Interviewer: The target is an ABM domain-containing protein from Sphingomonadales.

Target sequence: MISTIVRFKLAPGETHEEALEEIKKTIPIYQAAAPALIRKAIHLDAEAGVGRSIYLWADRASAEAFFARASEMIKAKTGHAPDVEYLDCDIVVDNQSGDVIFN

Starting minibinder: SQLERNVAIGKKELAELQRKLAEGEGDPKKTIQLIFAFEEVIEGLERTIEIAKTDGSPATIARGEQLIRIFDTVMALQ

Co-folded model of the target and the binder:
């Protein structure tokens, strides 16, 4: 398993509600990326004008392929290639399932 | 099958979105996002169709139904 972190900027003056409404339109993309995409959490900080997405992937190849395909959309929205941090996931503690996963 | 019909519809929508992008019609940011959404959903549908040829499990059936709902959501975003 591997985690990825993507940091992004909100549009100047964009409210939390406006940013959330635009992000909701991307939900089908992440739902369709299962089972390779295990989980995604999206954090918005409208006061700071930034957001952060935290992904959990089944494997690195799937994460890399996804961000290669997503690159054009991210450049069109932000003016920049995605800044993706890749973090090997040694242990997952999942209290909802009661599972502990050692990688 | 329903999955195959949705793939055919999705490919038509994708071709129209690609034409709009090439001709500068509409908002290019929205068009690019919709193209990506249709590409991901179509890939998921096609993968599930392939799996279903040899695996009729409840999990495979449930994924196909979920992808139909996801497809309907993408259609509604246009």
């Amino acid at each position: 398993m591997i985690s990825t972190i993507v940091r992004f900027k909100l549009a100047p003056g964009e409210t939390h509600e406006e940013a959330l409404e635009e992000i909701k339109k991307t939900i089908p993309i992440y739902q369709a990326a299962a089972p390779a995409l295990i989980r995604k959490a999206i954090h918005l900080d409208a006061e700071a004008g930034v957001g952060r997405s935290i992904y959990l992937w089944a494997d690195r190849a799937s994460a890399e392929a996804f961000f290669a395909r997503a690159s054009e959309m991210i450049k069109a929205k932000t003016g920049h290639a995605p800044d993706v941090e890749y973090l090997d996931c040694d242990i997952v503690v999942d209290n909802q399932s009661g599972d502990v996963i050692f990688n | 099958s329903q999955l195959e019909r949705n793939v055919a519809i999705g490919k038509k929508e994708l071709a129209e979105l690609q034409r709009k992008l090439a001709e500068g019609e509409g908002d290019p940011k929205k068009t690019i996002q919709l193209i990506f959404a249709f590409e991901e959903v179509i890939e998921g549908l096609e993968r599930t169709i392939e799996i279903a040829k040899t695996d009729g499990s409840p999990a495979t059936i449930a994924r196909g139904e979920q992808l139909i709902r996801i497809f309907d959501t993408v259609m509604a975003l246009q």

Designer: Every structure and outcome here is computed, with no binding measured.

Interviewer: The first round is Gly44Ala, where the binder's glycine has no steady target contact. What is the predicted effect on binding?

Designer: Improvement. Ala44 rests against target Ala32. Its methyl probably fills a small gap, and alanine also favors a helix more than glycine does. The edit enters the parent sequence.

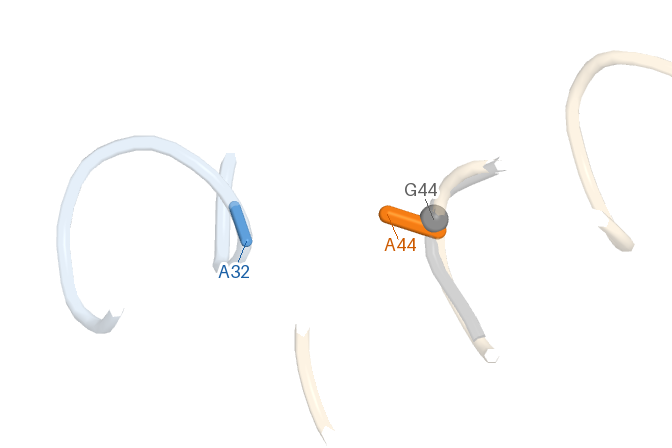
Gly44Ala beside target Ala32, with the old side chain gray, the new one orange and target residues blue. Dashes in these pictures mark polar contacts in a single prediction; the text counts only contacts that most of the models share.

Interviewer: Next is Leu45Met/Leu77Gln. Leu45 has no lasting contact, while Leu77 lies against target Lys25. Is this variant predicted to out-bind the parent sequence?

Designer: Yes, and both edits stay. Met45 makes no steady contact either, but Gln77 still touches target Lys25 and hydrogen-bonds to its backbone. That bond may explain the gain, though neither edit is tested alone.

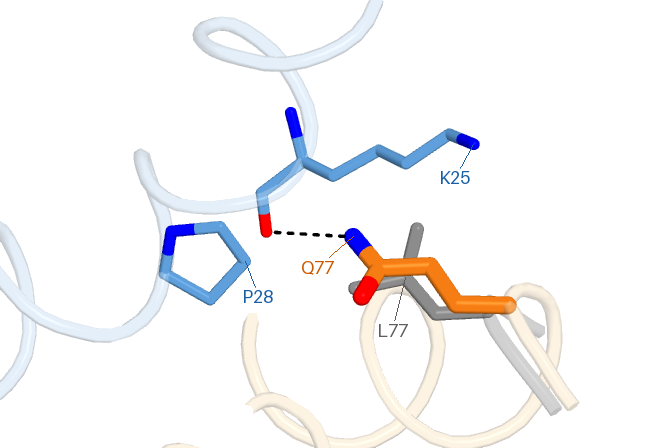
Leu77Gln with target Lys25 and Pro28.

Interviewer: In Gln33Asn/Ala44Glu, the original Gln33 touches target Met73 and hydrogen-bonds to target Lys77, and Ala44 meets target Ala32. Does modelled binding improve on the parent sequence?

Designer: No, it declines sharply, and no reliable complex emerges. Asparagine may be too short to reach, or glutamate too large and charged for the alanine's place.

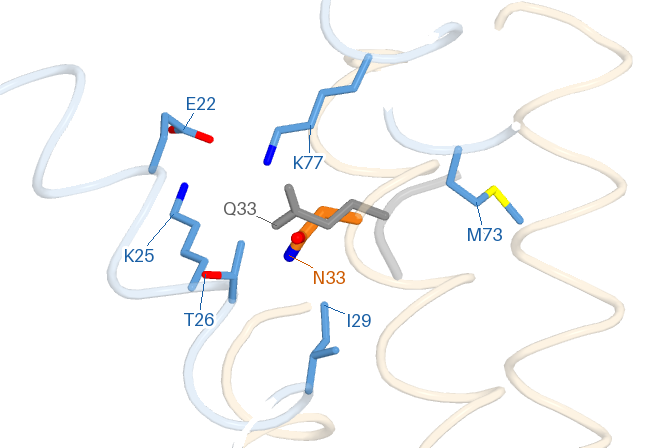
Gln33Asn with target Thr26, Met73 and Lys77.

Interviewer: Take Leu21Asn/Lys29Ala/Ile32Val/Glu40Gln. Leu21 grazes target Glu72, Lys29 touches target Ala76, Ile32 covers target Glu72, Met73 and Ala76, and Glu40 forms a salt bridge with target Arg69. True or false: predicted binding changes very little.

Designer: False; it improves, and all four carry forward. Ala29 meets target Lys77, Val32 keeps target Met73 and Ala76, and Asn21 and Gln40 touch little or nothing. The binder's Arg47 loses a backbone bond, but its Glu39 takes over the bridge to target Arg69. Removing a lysine near target Lys77 might ease repulsion, although no single edit can be credited.

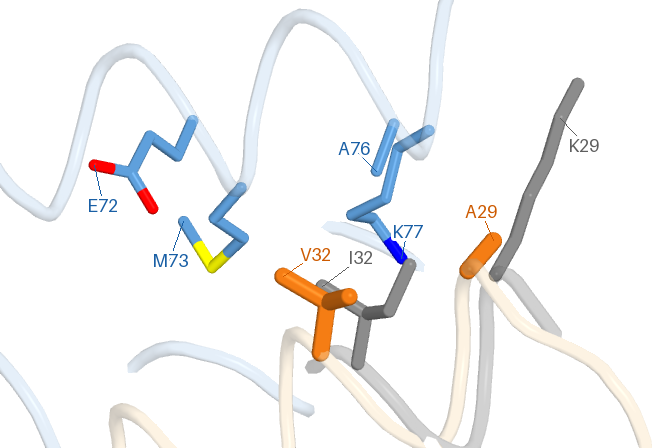
Ile32Val and Lys29Ala with target Glu72, Met73, Ala76 and Lys77.

Interviewer: Ala37Glu/Glu39His changes that bridging glutamate and an alanine lying on target Ile29. What is the predicted consequence?

Designer: Decline, and a large one. His39 touches target Arg69 without a salt bridge, although the binder's Glu43 supplies one. Glu37 sets a charge against hydrophobic target Ile29, which is probably costly.

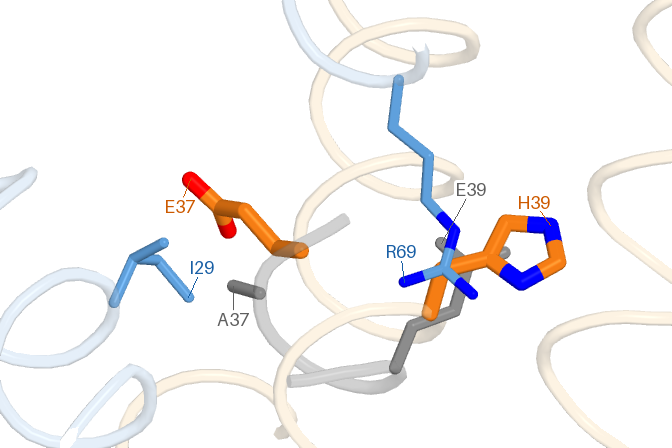
Ala37Glu and Glu39His with target Ile29 and Arg69.

Interviewer: Now Val32Ile/Gln33Met. Val32 sits on target Met73 and Ala76; Gln33 touches target Thr26 and Met73 and bonds to target Lys77. Can this beat the parent sequence in the prediction?

Designer: Yes, it can, and it becomes the parent sequence. Ile32 keeps the same partners, Met33 rests on target Met73, and Ala29 gains target Ala76. Fuller hydrophobic coverage seems to outweigh the lost hydrogen bond.

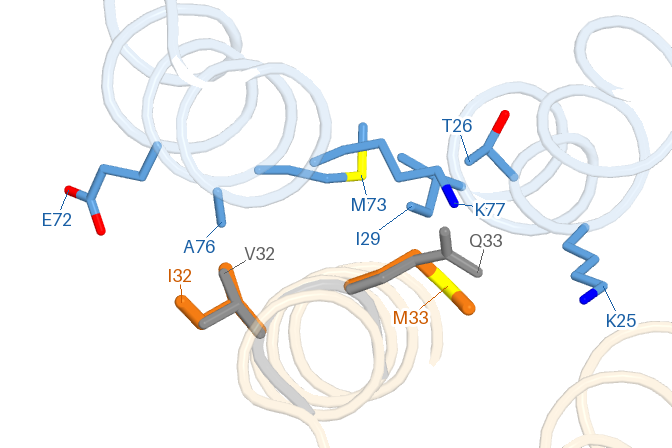
Gln33Met and Val32Ile with target Met73, Ala76 and Lys77.

Interviewer: Consider Met33Glu/Glu39Trp/Arg63Val/Gln66Tyr. Met33 contacts target Met73, and Glu39 pairs with target Arg69. Arg63 hydrogen-bonds to the backbone of target Gln31, Ala32 and Ala34, while Gln66 skims target Gln31. Is predicted binding better?

Designer: No, it is far worse, with no dependable placement of the binder. Losing a hydrophobic contact, a salt bridge and backbone bonds together may be too much.

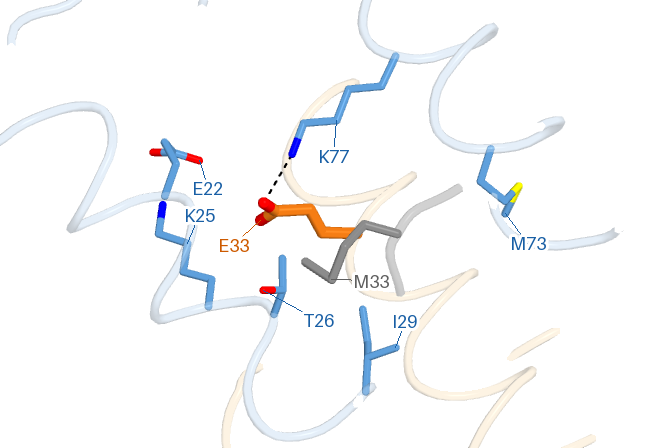
Met33Glu with target Ile29, Met73 and Lys77.

Interviewer: With Met33Val/Ile35Gln, the outgoing methionine lies on target Met73 and the isoleucine only brushes target Arg69. True or false: modelled binding hardly moves.

Designer: False; it deteriorates greatly. Val33 touches target Met73 and Lys77, Gln35 still brushes target Arg69, and Ala29 loses target Ala76. These small shifts don't explain so large a drop.

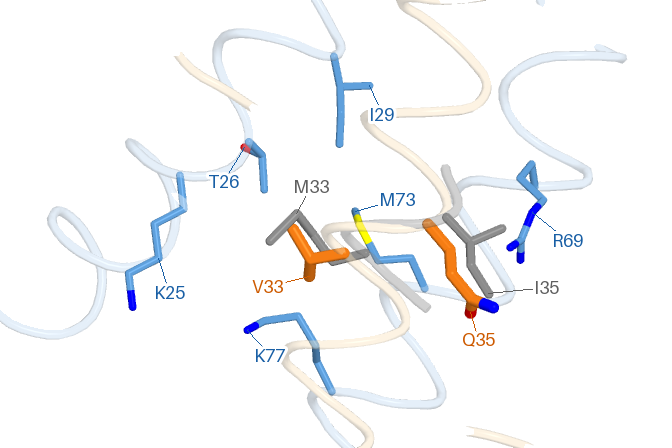
Met33Val and Ile35Gln with target Arg69, Met73 and Lys77.

Interviewer: Then Ile32Asn/Ala37Leu/Ala44Gly/Thr73Val. Ile32 covers target Met73 and Ala76, while Ala37, Ala44 and Thr73 meet target Ile29, Ala32 and Pro28, respectively. A verdict on the computed effect?

Designer: Decline, a steep one. Asn32 and Gly44 scarcely reach their partners, Val73 stays on target Pro28, and Leu37 spreads across target Thr26, Pro28 and Ile29. The weakened packing probably hurts, and reverting to glycine undoes the first round's gain.

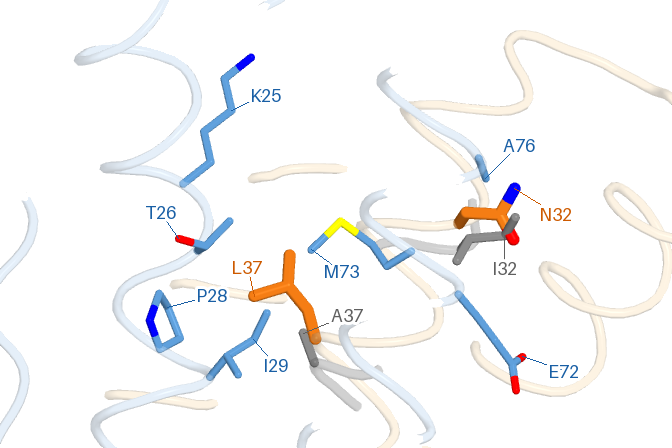
Ala37Leu and Ile32Asn with target Pro28, Ile29, Met73 and Ala76.

Interviewer: In Phe36Met/Val41Phe, the existing Phe36 nestles among target Ile29, Phe66, Arg69, Ala70 and Met73, and Val41 touches target Ala32. Is it expected to out-bind the parent sequence?

Designer: No, it falls far short. Met36 loses target Met73. Phe41 adds target Pro28, but the binder's Thr73 leaves that proline and Gln77 loses its backbone bond. Methionine may fill the pocket less well than a ring, or Phe41 may crowd its neighbors.

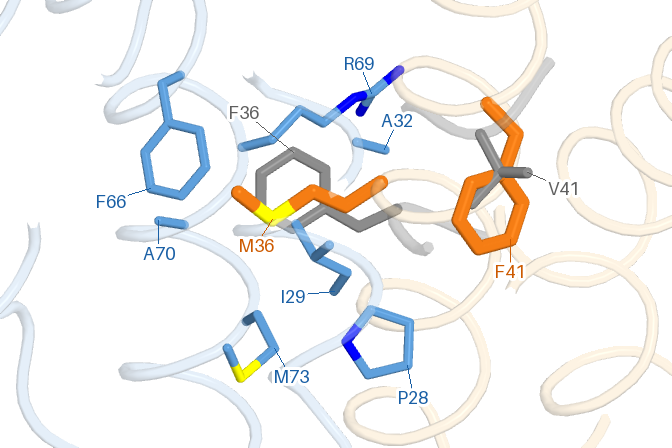
Phe36Met and Val41Phe with target Pro28, Ile29, Phe66 and Met73.

Interviewer: Met33His/Arg63Val replaces the methionine on target Met73 and the arginine holding the backbone of target Gln31, Ala32 and Ala34. Does predicted binding improve?

Designer: No, it declines. His33 touches target Lys25, Thr26, Met73 and Lys77, hydrogen-bonding to the first lysine's backbone and to the second lysine. Val63 has no stable contact. The new bonds apparently cannot replace what is lost.

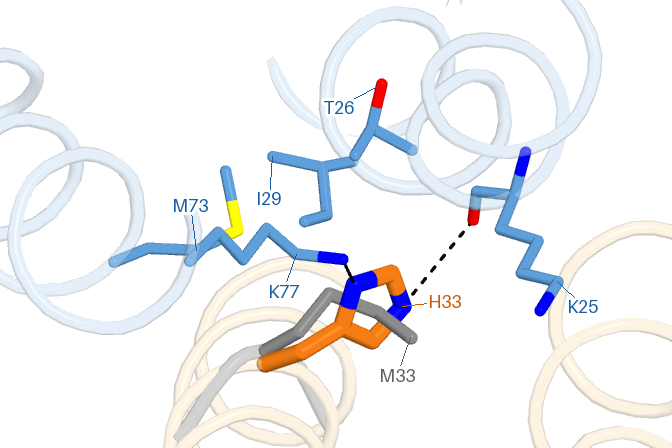
Met33His with target Lys25, Thr26, Met73 and Lys77.

Interviewer: What about Met33Gln/Glu39Ala/Arg63Gly/Gln77Glu? The old residues engage target Met73, target Arg69, the backbone around target Ala32, and target Lys25, respectively. True or false: computed binding barely changes.

Designer: False; it deteriorates badly, leaving no trustworthy complex. Gln33 appears in earlier parent sequences, so the other edits, which alter three polar anchors, are likelier causes.

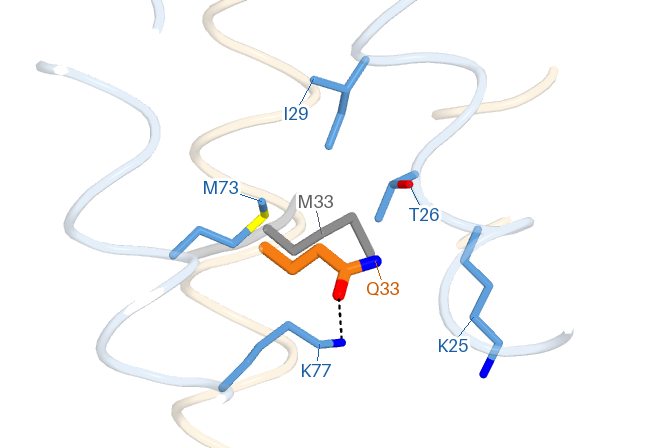
Met33Gln with target Thr26, Met73 and Lys77.

Interviewer: Phe36Ala/Glu39Asp alters the ring in the pocket by target Phe66 and the partner of target Arg69. Your prediction?

Designer: Decline, by a wide margin. Asp39 preserves the salt bridge, but Ala36 retains only target Met73, and Ala29 and Ile32 both lose target Ala76. The emptied pocket is the likely problem.

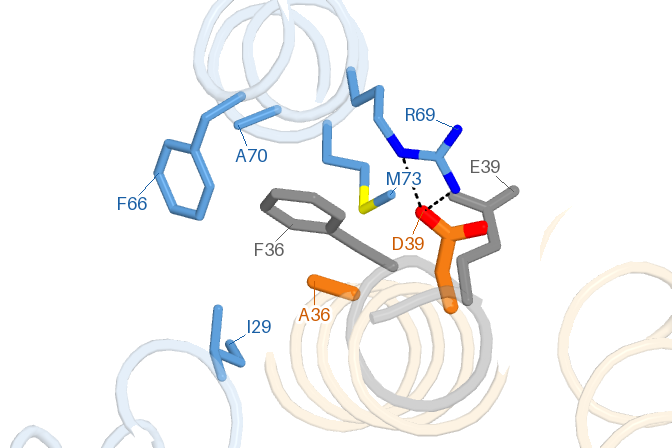
Phe36Ala and Glu39Asp with target Ile29, Phe66, Arg69 and Met73.

Interviewer: In Ala37Leu/Glu39Lys, the alanine starts on target Ile29 and the glutamate on target Arg69. Can the modelled variant out-bind the parent sequence?

Designer: No, it falls well short. Leu37 reaches target Pro28 and Ile29, but Met33 slips off target Met73. Lys39 finds no steady partner, and Glu43 takes the bridge. Leucine may be too bulky, and target Arg69 may repel lysine.

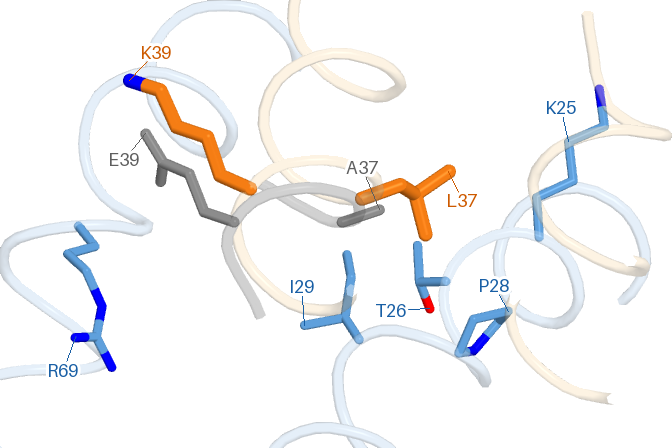
Ala37Leu and Glu39Lys with target Pro28, Ile29 and Arg69.

Interviewer: Ile32Ala changes just the residue covering target Met73 and Ala76. Is binding predicted to improve?

Designer: No, it declines. The binder's Ala32 hardly reaches either, and Ala29 loses target Ala76. This single edit suggests that the position needs more hydrophobic bulk than a methyl provides.

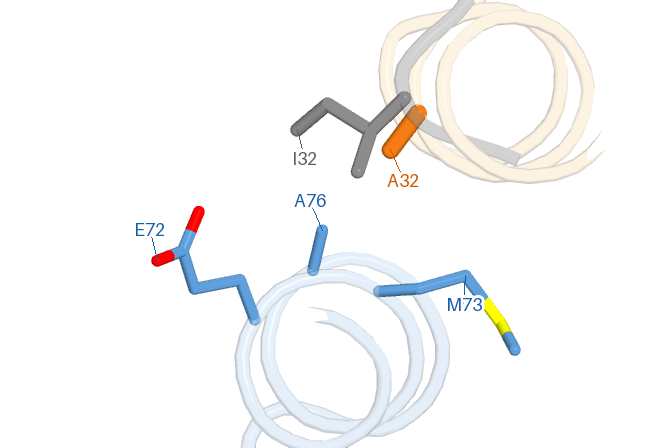
Ile32Ala with target Glu72, Met73 and Ala76.

Interviewer: Now Ala29Ile/Met33Lys/Ala37Lys/Gln77Arg. Ala29 touches target Ala76 and Lys77, while the others meet target Met73, Ile29 and Lys25, respectively. True or false: predicted binding stays much the same.

Designer: False; it deteriorates severely, and the binder has no convincing position. The added positive charges probably suit neither the hydrophobic patch nor the target lysines bordering it.

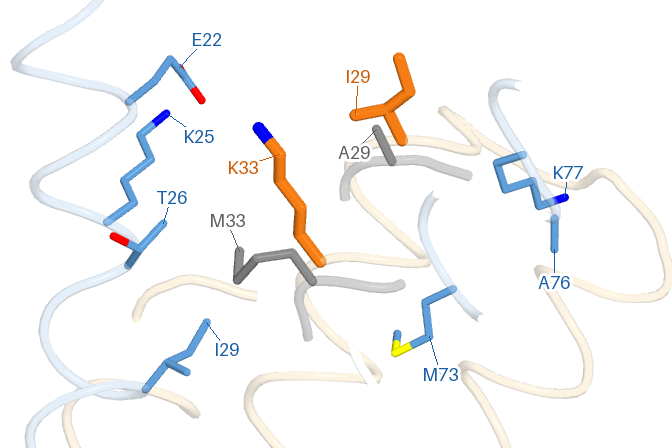
Met33Lys and Ala29Ile with target Lys25, Met73, Ala76 and Lys77.

Interviewer: Which design comes out best overall?

Designer: The parent sequence from round six, with a confidently modelled interface and far better predicted binding than the start. It carries Leu21Asn/Lys29Ala/Gln33Met/Glu40Gln/Gly44Ala/Leu45Met/Leu77Gln.

Final sequence: SQLERNVAIGKKELAELQRKNAEGEGDPAKTIMLIFAFEQVIEAMERTIEIAKTDGSPATIARGEQLIRIFDTVMAQQ

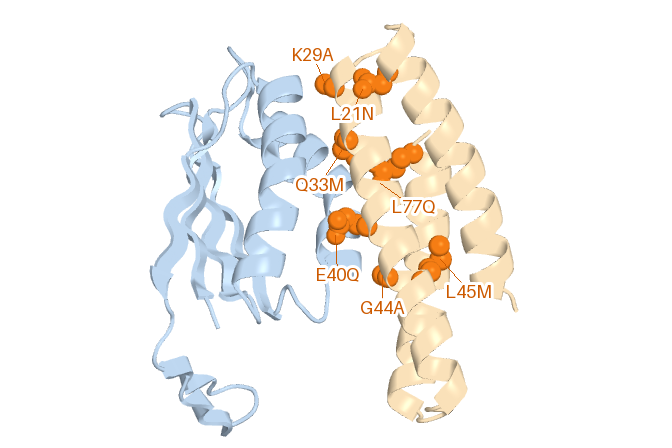
The final complex, with the target pale blue, the binder pale orange and side chains that differ from the start as orange spheres.

Interviewer: What does this target want from a binder?

Designer: The predictions favor a hydrophobic center on the binder's second helix: aromatic Phe36 in the pocket by target Phe66, with Ile32 and Met33 over target Met73. They favor alanines at binder positions 29, 37 and 44, and valine at 41. On the third helix, Ile70, Thr73 and Val74 cover target Pro28.

Around that center, they favor acidic Glu39 opposite target Arg69, with Arg47, Arg63 and Gln77 hydrogen-bonding to the target's backbone. They disfavor shrinking binder position 36 or cutting 32 down to alanine, adding bulk or charge at 37, placing charge at 33 or 44, and removing the Glu39 or Arg63 anchors. Most of these preferences are inferred from combined edits; only Gly44Ala and Ile32Ala are isolated.